# Side-chain substitutions in a nanobody against a KTSC domain-containing protein

The starting design was a 122-residue nanobody that lay across the β-strands of its target, a KTSC domain-containing protein from the Brucella/Ochrobactrum group. All structures and binding outcomes described here were computed by a model, and none was measured experimentally.

Target sequence: MTMETQVVSMEDNEAYSVQFFDDAGTAVSVYFQNPQHVHLSTADAVNEATARMLRLLKGACGQNIVERLEG

Starting design: DVQLVESGGGLVQPGGSLRLSCAASGFTSSLKAMGWFRQAPGKEREFIGAIVISINKAFYAVSEKGRFTISRDNSKNTLYLQMNSLRPEDTAVYYCAAGRTPLFRKSYMDYWGQGTLVTVSS

Backbone model:
């Protein structure tokens, strides 16, 4: 599986959106607010989006699915 | 169907400014995003930024450090790219693109203009 990302920031750096794409037609966009207007590198934005996505999945689907995704 | 026509390209000196326009016509109500890409000679087409139409907010590639501003005139279905502090490395063909999803990867852009050439040289 090949995963590509595109990292974008909203004007005035108020938020980031990290878009993830696989080679099977799946796309996920993770939007997160940046109230302190911190500049994130591409790698840091991807890591932050990934962490938020895992927290959302854990909340929605329970601990077991998150452990499988991490492990 | 949707047609996109760019205008405003040309020759400009380093340090100068240029404003590109993209007029959209046809079935524009299907559009969820409109944005700008560029392609310098010998390089891949590069995403600059886009507006998500439903919220009218601009998003920029993180490599674009505030010299470019994207805006849209709702009444005219026209997208703008304001480019300031231009450098020779900004020389490229600039493309307007639009898509039916709020995703900005070039493969998700359904409609493209023919491009407008911007040359930054003394």
């Amino acid at each position: 599986m090949t995963m590509e990302t595109q990292v974008v920031s909203m004007e005035d750096n108020e938020a980031y959106s990290v878009q993830f794409f696989d080679d099977a037609g799946t796309a996920v966009s993770v939007y997160f607010q940046n109230p302190q207007h911190v500049h994130l590198s591409t790698a840091d934005a991807v890591n932050e989006a990934t962490a938020r996505m895992l927290r959302l999945l854990k909340g929605a689907c329970g601990q077991n699915i998150v452990e499988r995704l991490e492990g | 169907d949707v047609q996109l026509v760019e205008s405003g390209g040309g020759l400009v000196q380093p340090g100068g400014s240029l404003r590109l326009s993209c007029a959209a016509s046809g079935f524009t109500s299907s559009l969820k995003a409109m944005g700008w890409f560029r392609q310098a000679p010998g390089k891949e087409r590069e995403f600059i930024g886009a507006i998500v139409i439903s919220i009218n907010k601009a998003f920029y590639a993180v490599s674009e450090k505030g010299r470019f501003t994207i805006s849209r005139d709702n009444s005219k279905n026209t997208l703008y790219l304001q480019m300031n502090s231009l450098r020779p490395e900004d020389t490229a063909v600039y493309y307007c693109a639009a898509g039916r999803t709020p995703l900005f990867r070039k493969s998700y852009m359904d409609y493209w203009g023919q491009g407008t050439l911007v040359t930054v040289s003394s």

Residues are numbered sequentially along each chain, not by an antibody scheme. The binder's CDR2 and nearby framework residues covered the target from Q6 to E11, with binder A58 and Y60 making backbone-to-backbone hydrogen bonds to target E11 and S9. CDR3 gathered around target Q19 and F21 and formed a salt bridge with E4. Each variant was compared with its parent, the best design up to that point.

## 1. R105V+Y108L

In CDR3, R105 and Y108 both rested on target F21, and R105 also made the E4 salt bridge and a backbone hydrogen bond to Q6. R105V+Y108L was predicted to bind worse and was dropped. The model could not place this variant reliably. Losing the charge, the aromatic ring or both may have been responsible.

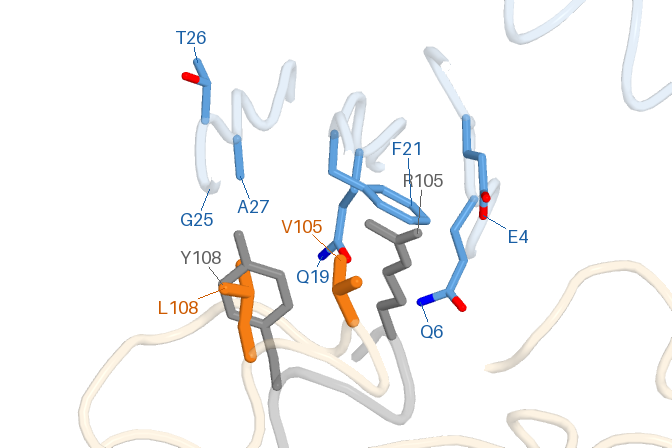
R105V+Y108L near target E4, Q6 and F21, with old side chains in gray, new ones in orange and target residues in blue. Throughout, dashed lines are the polar contacts of just the one model drawn; the description keeps to bonds found in a majority of the models.

## 2. F59V+P102N

Binder F59 touched target V8, M10, S17 and Y31, while the backbone of P102 bonded to target Q19. F59V+P102N came out ahead in the prediction and became the parent. V59 reached only V8 and M10, N102 kept the backbone bond, and binder F104 lost contact with V8. These contacts did not explain the gain.

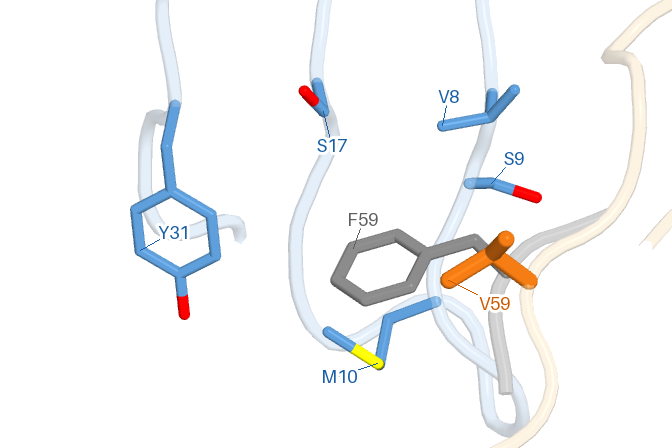
F59V beside target V8, M10, S17 and Y31.

## 3. R105Y+Y108M

R105Y+Y108M replaced the arginine paired with target E4 and a tyrosine that now touched target F21 and A27 and bonded to the G25 backbone. The variant ranked lower, leaving the parent in place. Y105 met E4 and F21 without a salt bridge, M108 retained only F21, and binder L103 lost A27. The missing polar interactions or the reduced packing could account for this.

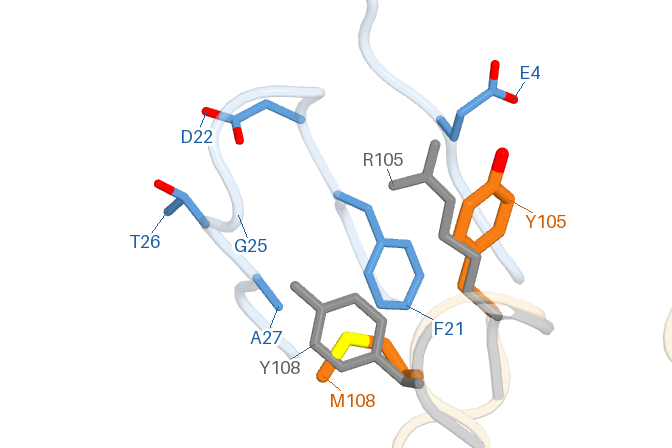
R105Y+Y108M with target E4, F21, G25 and A27.

## 4. K57R+Y108L

K57R changed a CDR2 lysine lying against target M10, and Y108L removed the ring beside target F21, G25 and A27. Predicted binding was essentially unchanged, and neither substitution was kept. R57 added salt bridges to target E11 and E14, whereas L108 touched only F21. A gain may have offset a loss, or both changes may have mattered little.

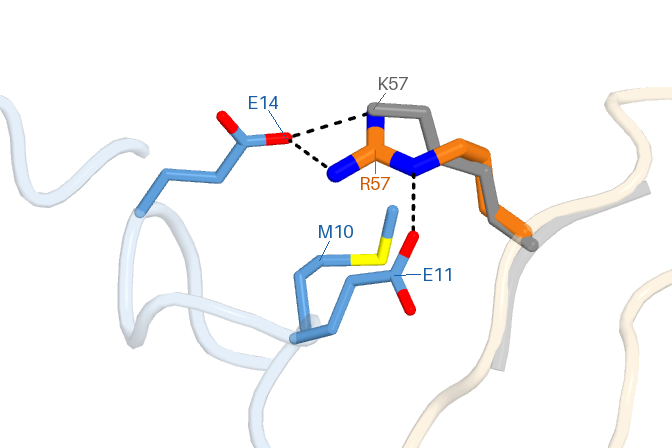
K57R with target M10, E11 and E14.

## 5. V59Q+Y108I

Binder V59 sat on target V8 and M10, and Y108 on F21 and A27. V59Q+Y108I was expected to reduce affinity sharply and was discarded. No dependable pose emerged. A polar amide plausibly suited the hydrophobic V8 and M10 poorly, although its effect could not be separated from the loss of the tyrosine.

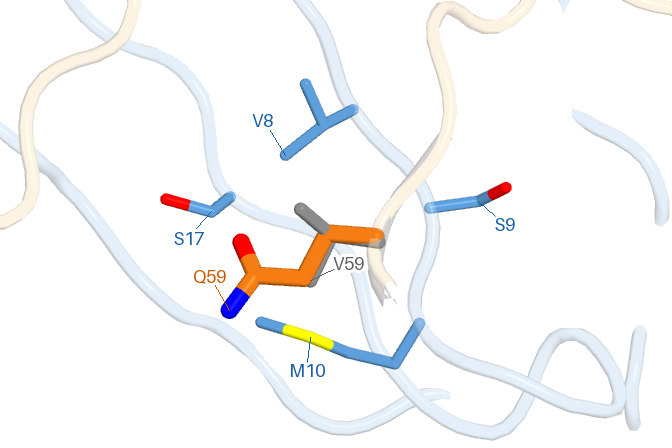
V59Q near target V8, S9 and M10.

## 6. V59S+Y108S

V59S+Y108S put serine at the same two positions, facing target V8 and M10 at one and F21 and A27 at the other. By the model, this variant was far less likely to bind, and the parent stood. Its placement was uncertain. Two small polar side chains probably left both hydrophobic patches poorly covered.

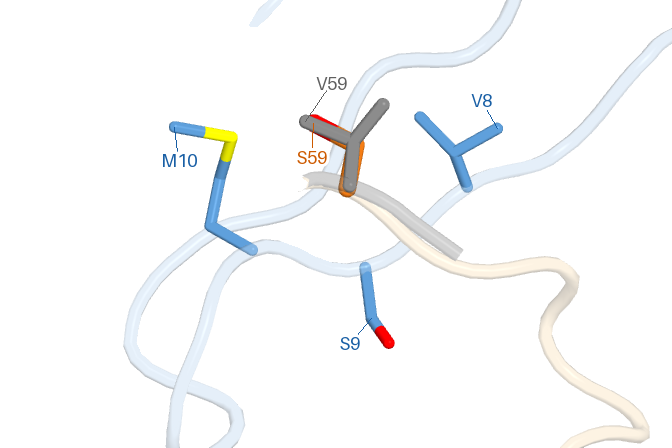
V59S facing target V8, S9 and M10.

## 7. F104I

In the parent, the only steady contact of F104 was a hydrogen bond from its backbone to target Q19. The single substitution F104I ranked far lower and was rejected. The model found no convincing arrangement of the complex. The backbone contact alone did not explain such sensitivity; the ring may have supported the shape of CDR3, or β-branched isoleucine may have distorted the loop.

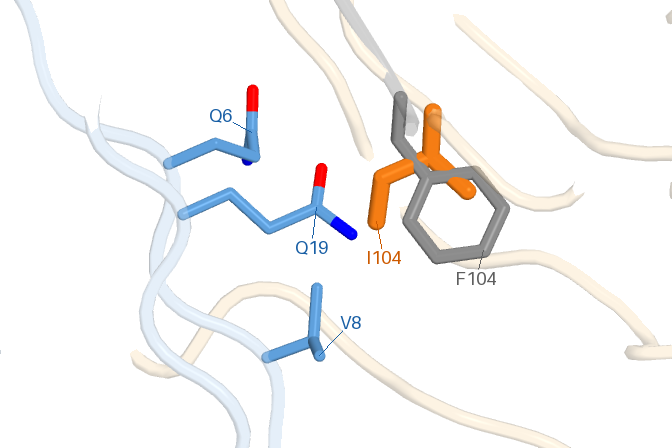
F104I with target Q6, V8 and Q19.

## 8. K32S+L103F

K32, in CDR1, had no lasting contact with the target, while L103, in CDR3, touched target F21 and A27. K32S+L103F was expected to enhance affinity, and both substitutions were carried forward. F103 spread over target Q19, F21, A27, V28 and S29, although binder Y60 lost its contact with E11. S32 remained off the interface. Broader coverage of the strands by a flat ring was a plausible reason, but neither substitution was tested alone.

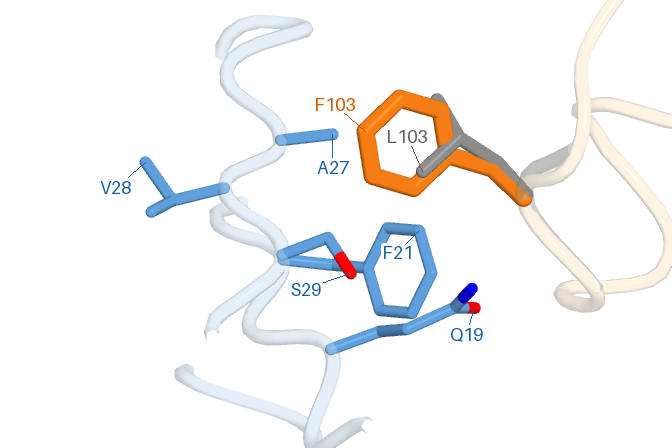
L103F against target Q19, F21, A27, V28 and S29.

## 9. F103W+Y108W

F103W+Y108W enlarged two binder rings that both lay against target F21 and A27. The prediction put this variant level with the parent, which was retained. W103 touched the same five residues as F103, and W108 packed against target G25 instead of hydrogen bonding to it. Binder Y60 regained E11, and the F104 backbone bonded to target Q6. There appeared to be room for larger aromatics, but no net benefit.

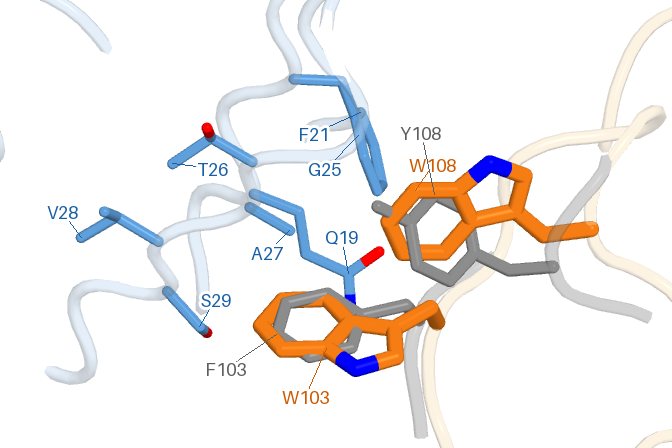
F103W+Y108W with target Q19, F21, G25, A27 and S29.

## 10. V59Q+R105F

Binder V59 contacted target V8 and M10; R105 paired with E4, leaned on F21 and now bonded to the D22 backbone. V59Q+R105F came out far behind in the prediction and was set aside. Q59 kept both neighbours, and F105 touched target E4, T5, Q6, Q19, F20 and F21, while binder F103 lost F21. Wider contact apparently could not make up for the loss of arginine's polar bonds, an amide on a hydrophobic patch, or both.

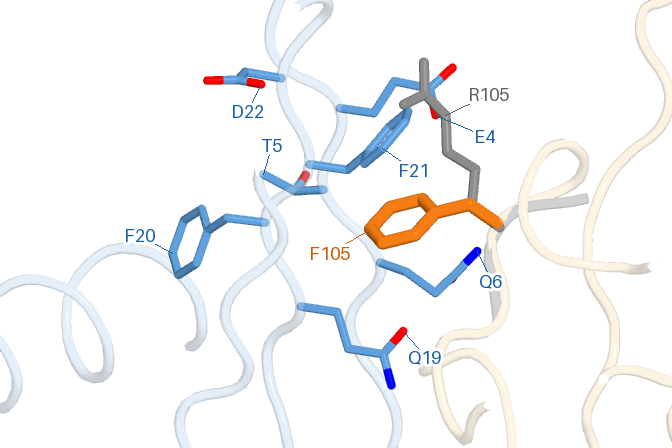
R105F among target E4, Q6, Q19, F21 and D22.

## 11. V59F

V59F returned the original phenylalanine to the position where valine met target V8 and M10. It was predicted to bind better and became the parent. The ring also reached target Y31, probably filling the hydrophobic patch more fully. Binder K57 gained a salt bridge to E11, Y60 packed against E11 and F104 against Q19, while Y108 lost its bond to G25. This suggested that variant 2 had advanced despite F59V, although the background differed.

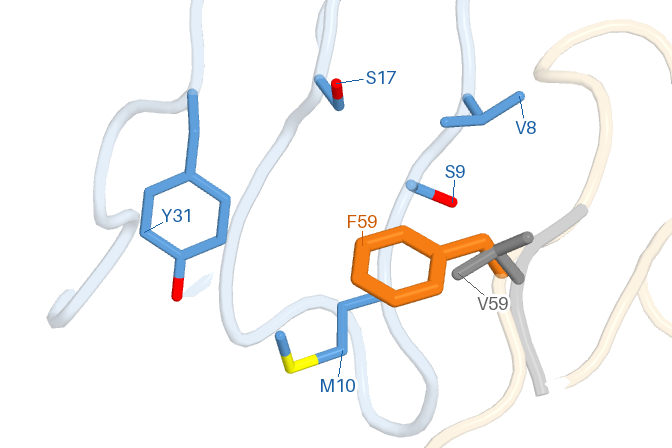
V59F beside target V8, M10 and Y31.

## 12. F104S+Y108H

Binder F104 now lay against target V8 and Q19, and Y108 against F21 and A27. With F104S+Y108H, the model judged binding much less likely, so the parent was kept. The pose was too uncertain for contacts to be assigned. Both substitutions reduced hydrophobic surface, and the result agreed with the earlier sensitivity of position 104.

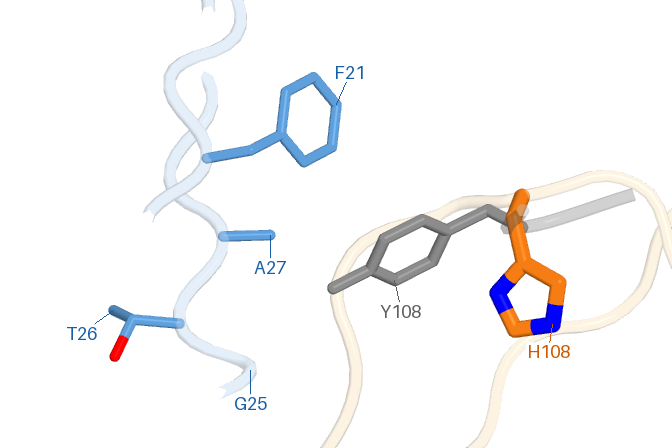
Y108H near target F21 and A27, with the variant superimposed on the parent's pose.

## 13. F59H+N102I

F59H+N102I altered the ring covering target V8, M10 and Y31 and the residue whose backbone bonded to target Q19. The variant ranked much lower and was not adopted. H59 held V8 and M10 but lost Y31, and I102 preserved the backbone bond. The more polar histidine may have matched the patch poorly, or isoleucine may have strained CDR3.

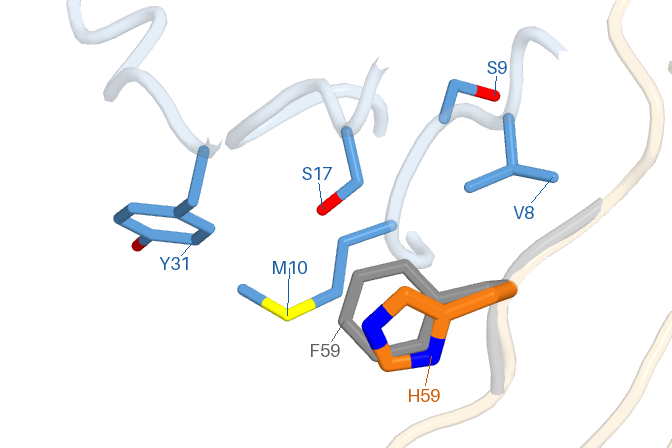
F59H with target V8, M10 and Y31.

## 14. A58P+F103D

Binder A58 paired its backbone with that of target E11, and F103 covered the surface around F21 and A27. A58P+F103D was predicted to bind far worse and was abandoned. No trustworthy complex was obtained. Either substitution could have been responsible, since proline lacks the backbone amide hydrogen used in strand pairing and aspartate brings charge to a largely nonpolar surface.

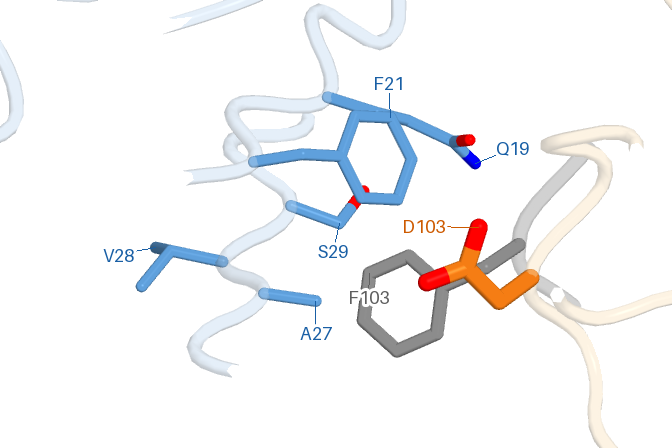
F103D near target Q19, F21 and A27, with the variant overlaid on the parent's pose.

## 15. T28I

T28, in the binder's CDR1, made no persistent contact with the target. T28I left the ranking about where it was and was not carried forward. The isoleucine also found no partner, which probably explained the lack of effect.

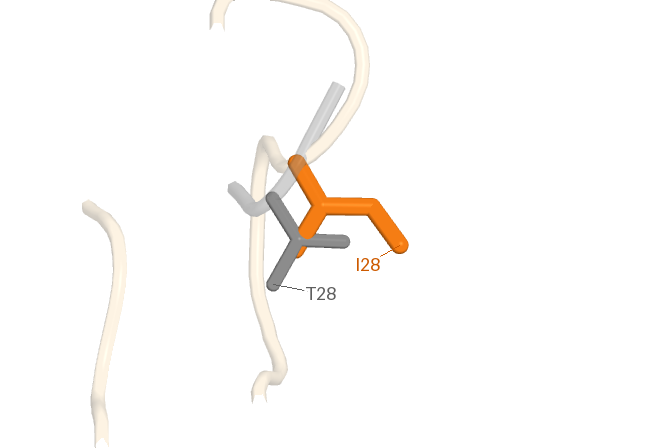
T28I, with no target residue close enough to be drawn.

## 16. N56G+Y108F

N56, in CDR2, had no steady partner on the target, whereas Y108 touched target F21 and A27. N56G+Y108F came out about even in the prediction, and the parent remained. G56 stayed out of contact and F108 kept both neighbours, suggesting that the ring sufficed without its hydroxyl.

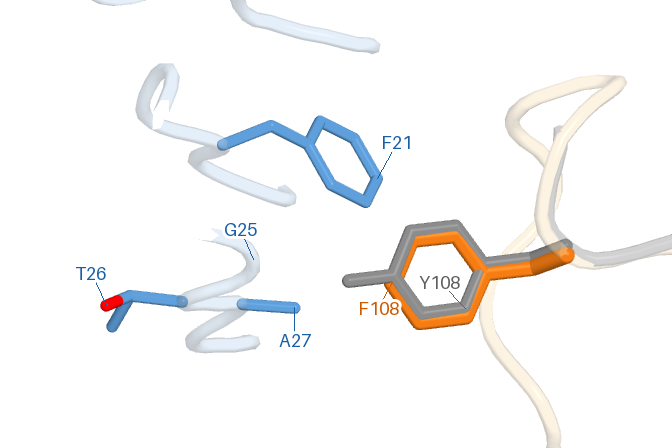
Y108F beside target F21, G25 and A27.

## 17. N56G

N56G alone removed the same asparagine side chain, just outside the contacting stretch of CDR2. Expected affinity hardly changed, and the substitution was not retained. Glycine likewise made no stable contact, so this side chain seemed to contribute little.

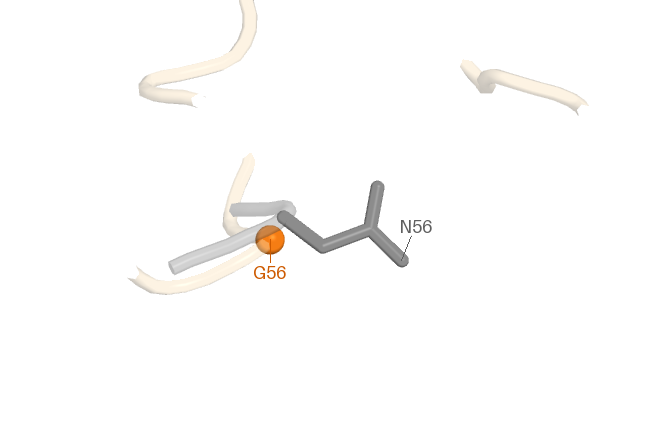
N56G, with no target residue near enough to appear.

## 18. Y108F

Y108F alone removed the hydroxyl from the ring resting on target F21 and A27. It ranked alongside the parent and did not replace it. F108 preserved both contacts. The hydroxyl was presumably dispensable because this parent already lacked the hydrogen bond to target G25.

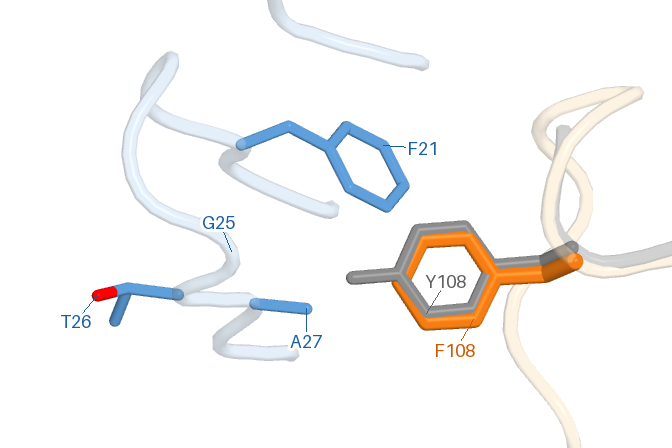
Y108F with target F21, G25, T26 and A27.

## The final design and what the target favors

The best design was variant 11, which differed from the start by K32S+P102N+L103F. It ranked far higher than the starting design, and its interface was predicted with confidence.

Final design: DVQLVESGGGLVQPGGSLRLSCAASGFTSSLSAMGWFRQAPGKEREFIGAIVISINKAFYAVSEKGRFTISRDNSKNTLYLQMNSLRPEDTAVYYCAAGRTNFFRKSYMDYWGQGTLVTVSS

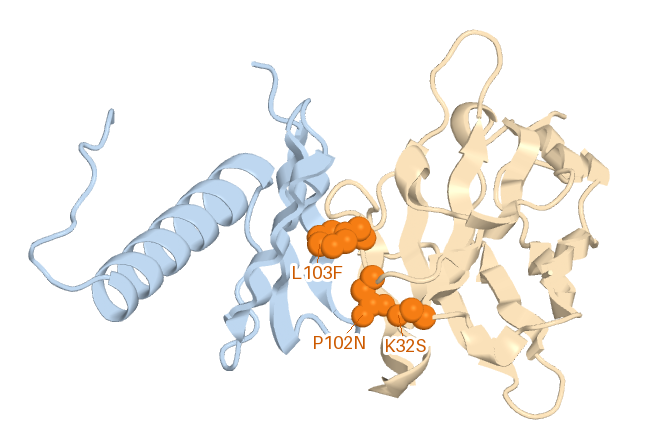
The final complex, with the target in pale blue, the binder in pale orange and side chains that differ from the start as orange spheres.

The predictions favored a binder that covered two hydrophobic patches on the target's strands. At target V8, M10 and Y31, phenylalanine was preferred to valine at binder position 59. Around it, binder F47 and V62 added packing, A58, Y60 and V62 bonded to the target backbone, and K57 paired with target E11 and E14. At target Q19, F21 and A27, the model favored aromatic residues at binder positions 103 and 104, together with R105 reaching target E4. Position 108 accepted tyrosine or phenylalanine, and tryptophan or leucine in particular pairings. Asparagine at 102 and serine at 32 accompanied gains but were never isolated, and the substitutions at 28 and 56 made little difference.

The predictions argued against replacing F104, removing the charge of R105, placing polar residues at 59, and introducing proline at 58 or aspartate at 103. Only the first of these cautions was supported by a single substitution; the others were inferred from pairs.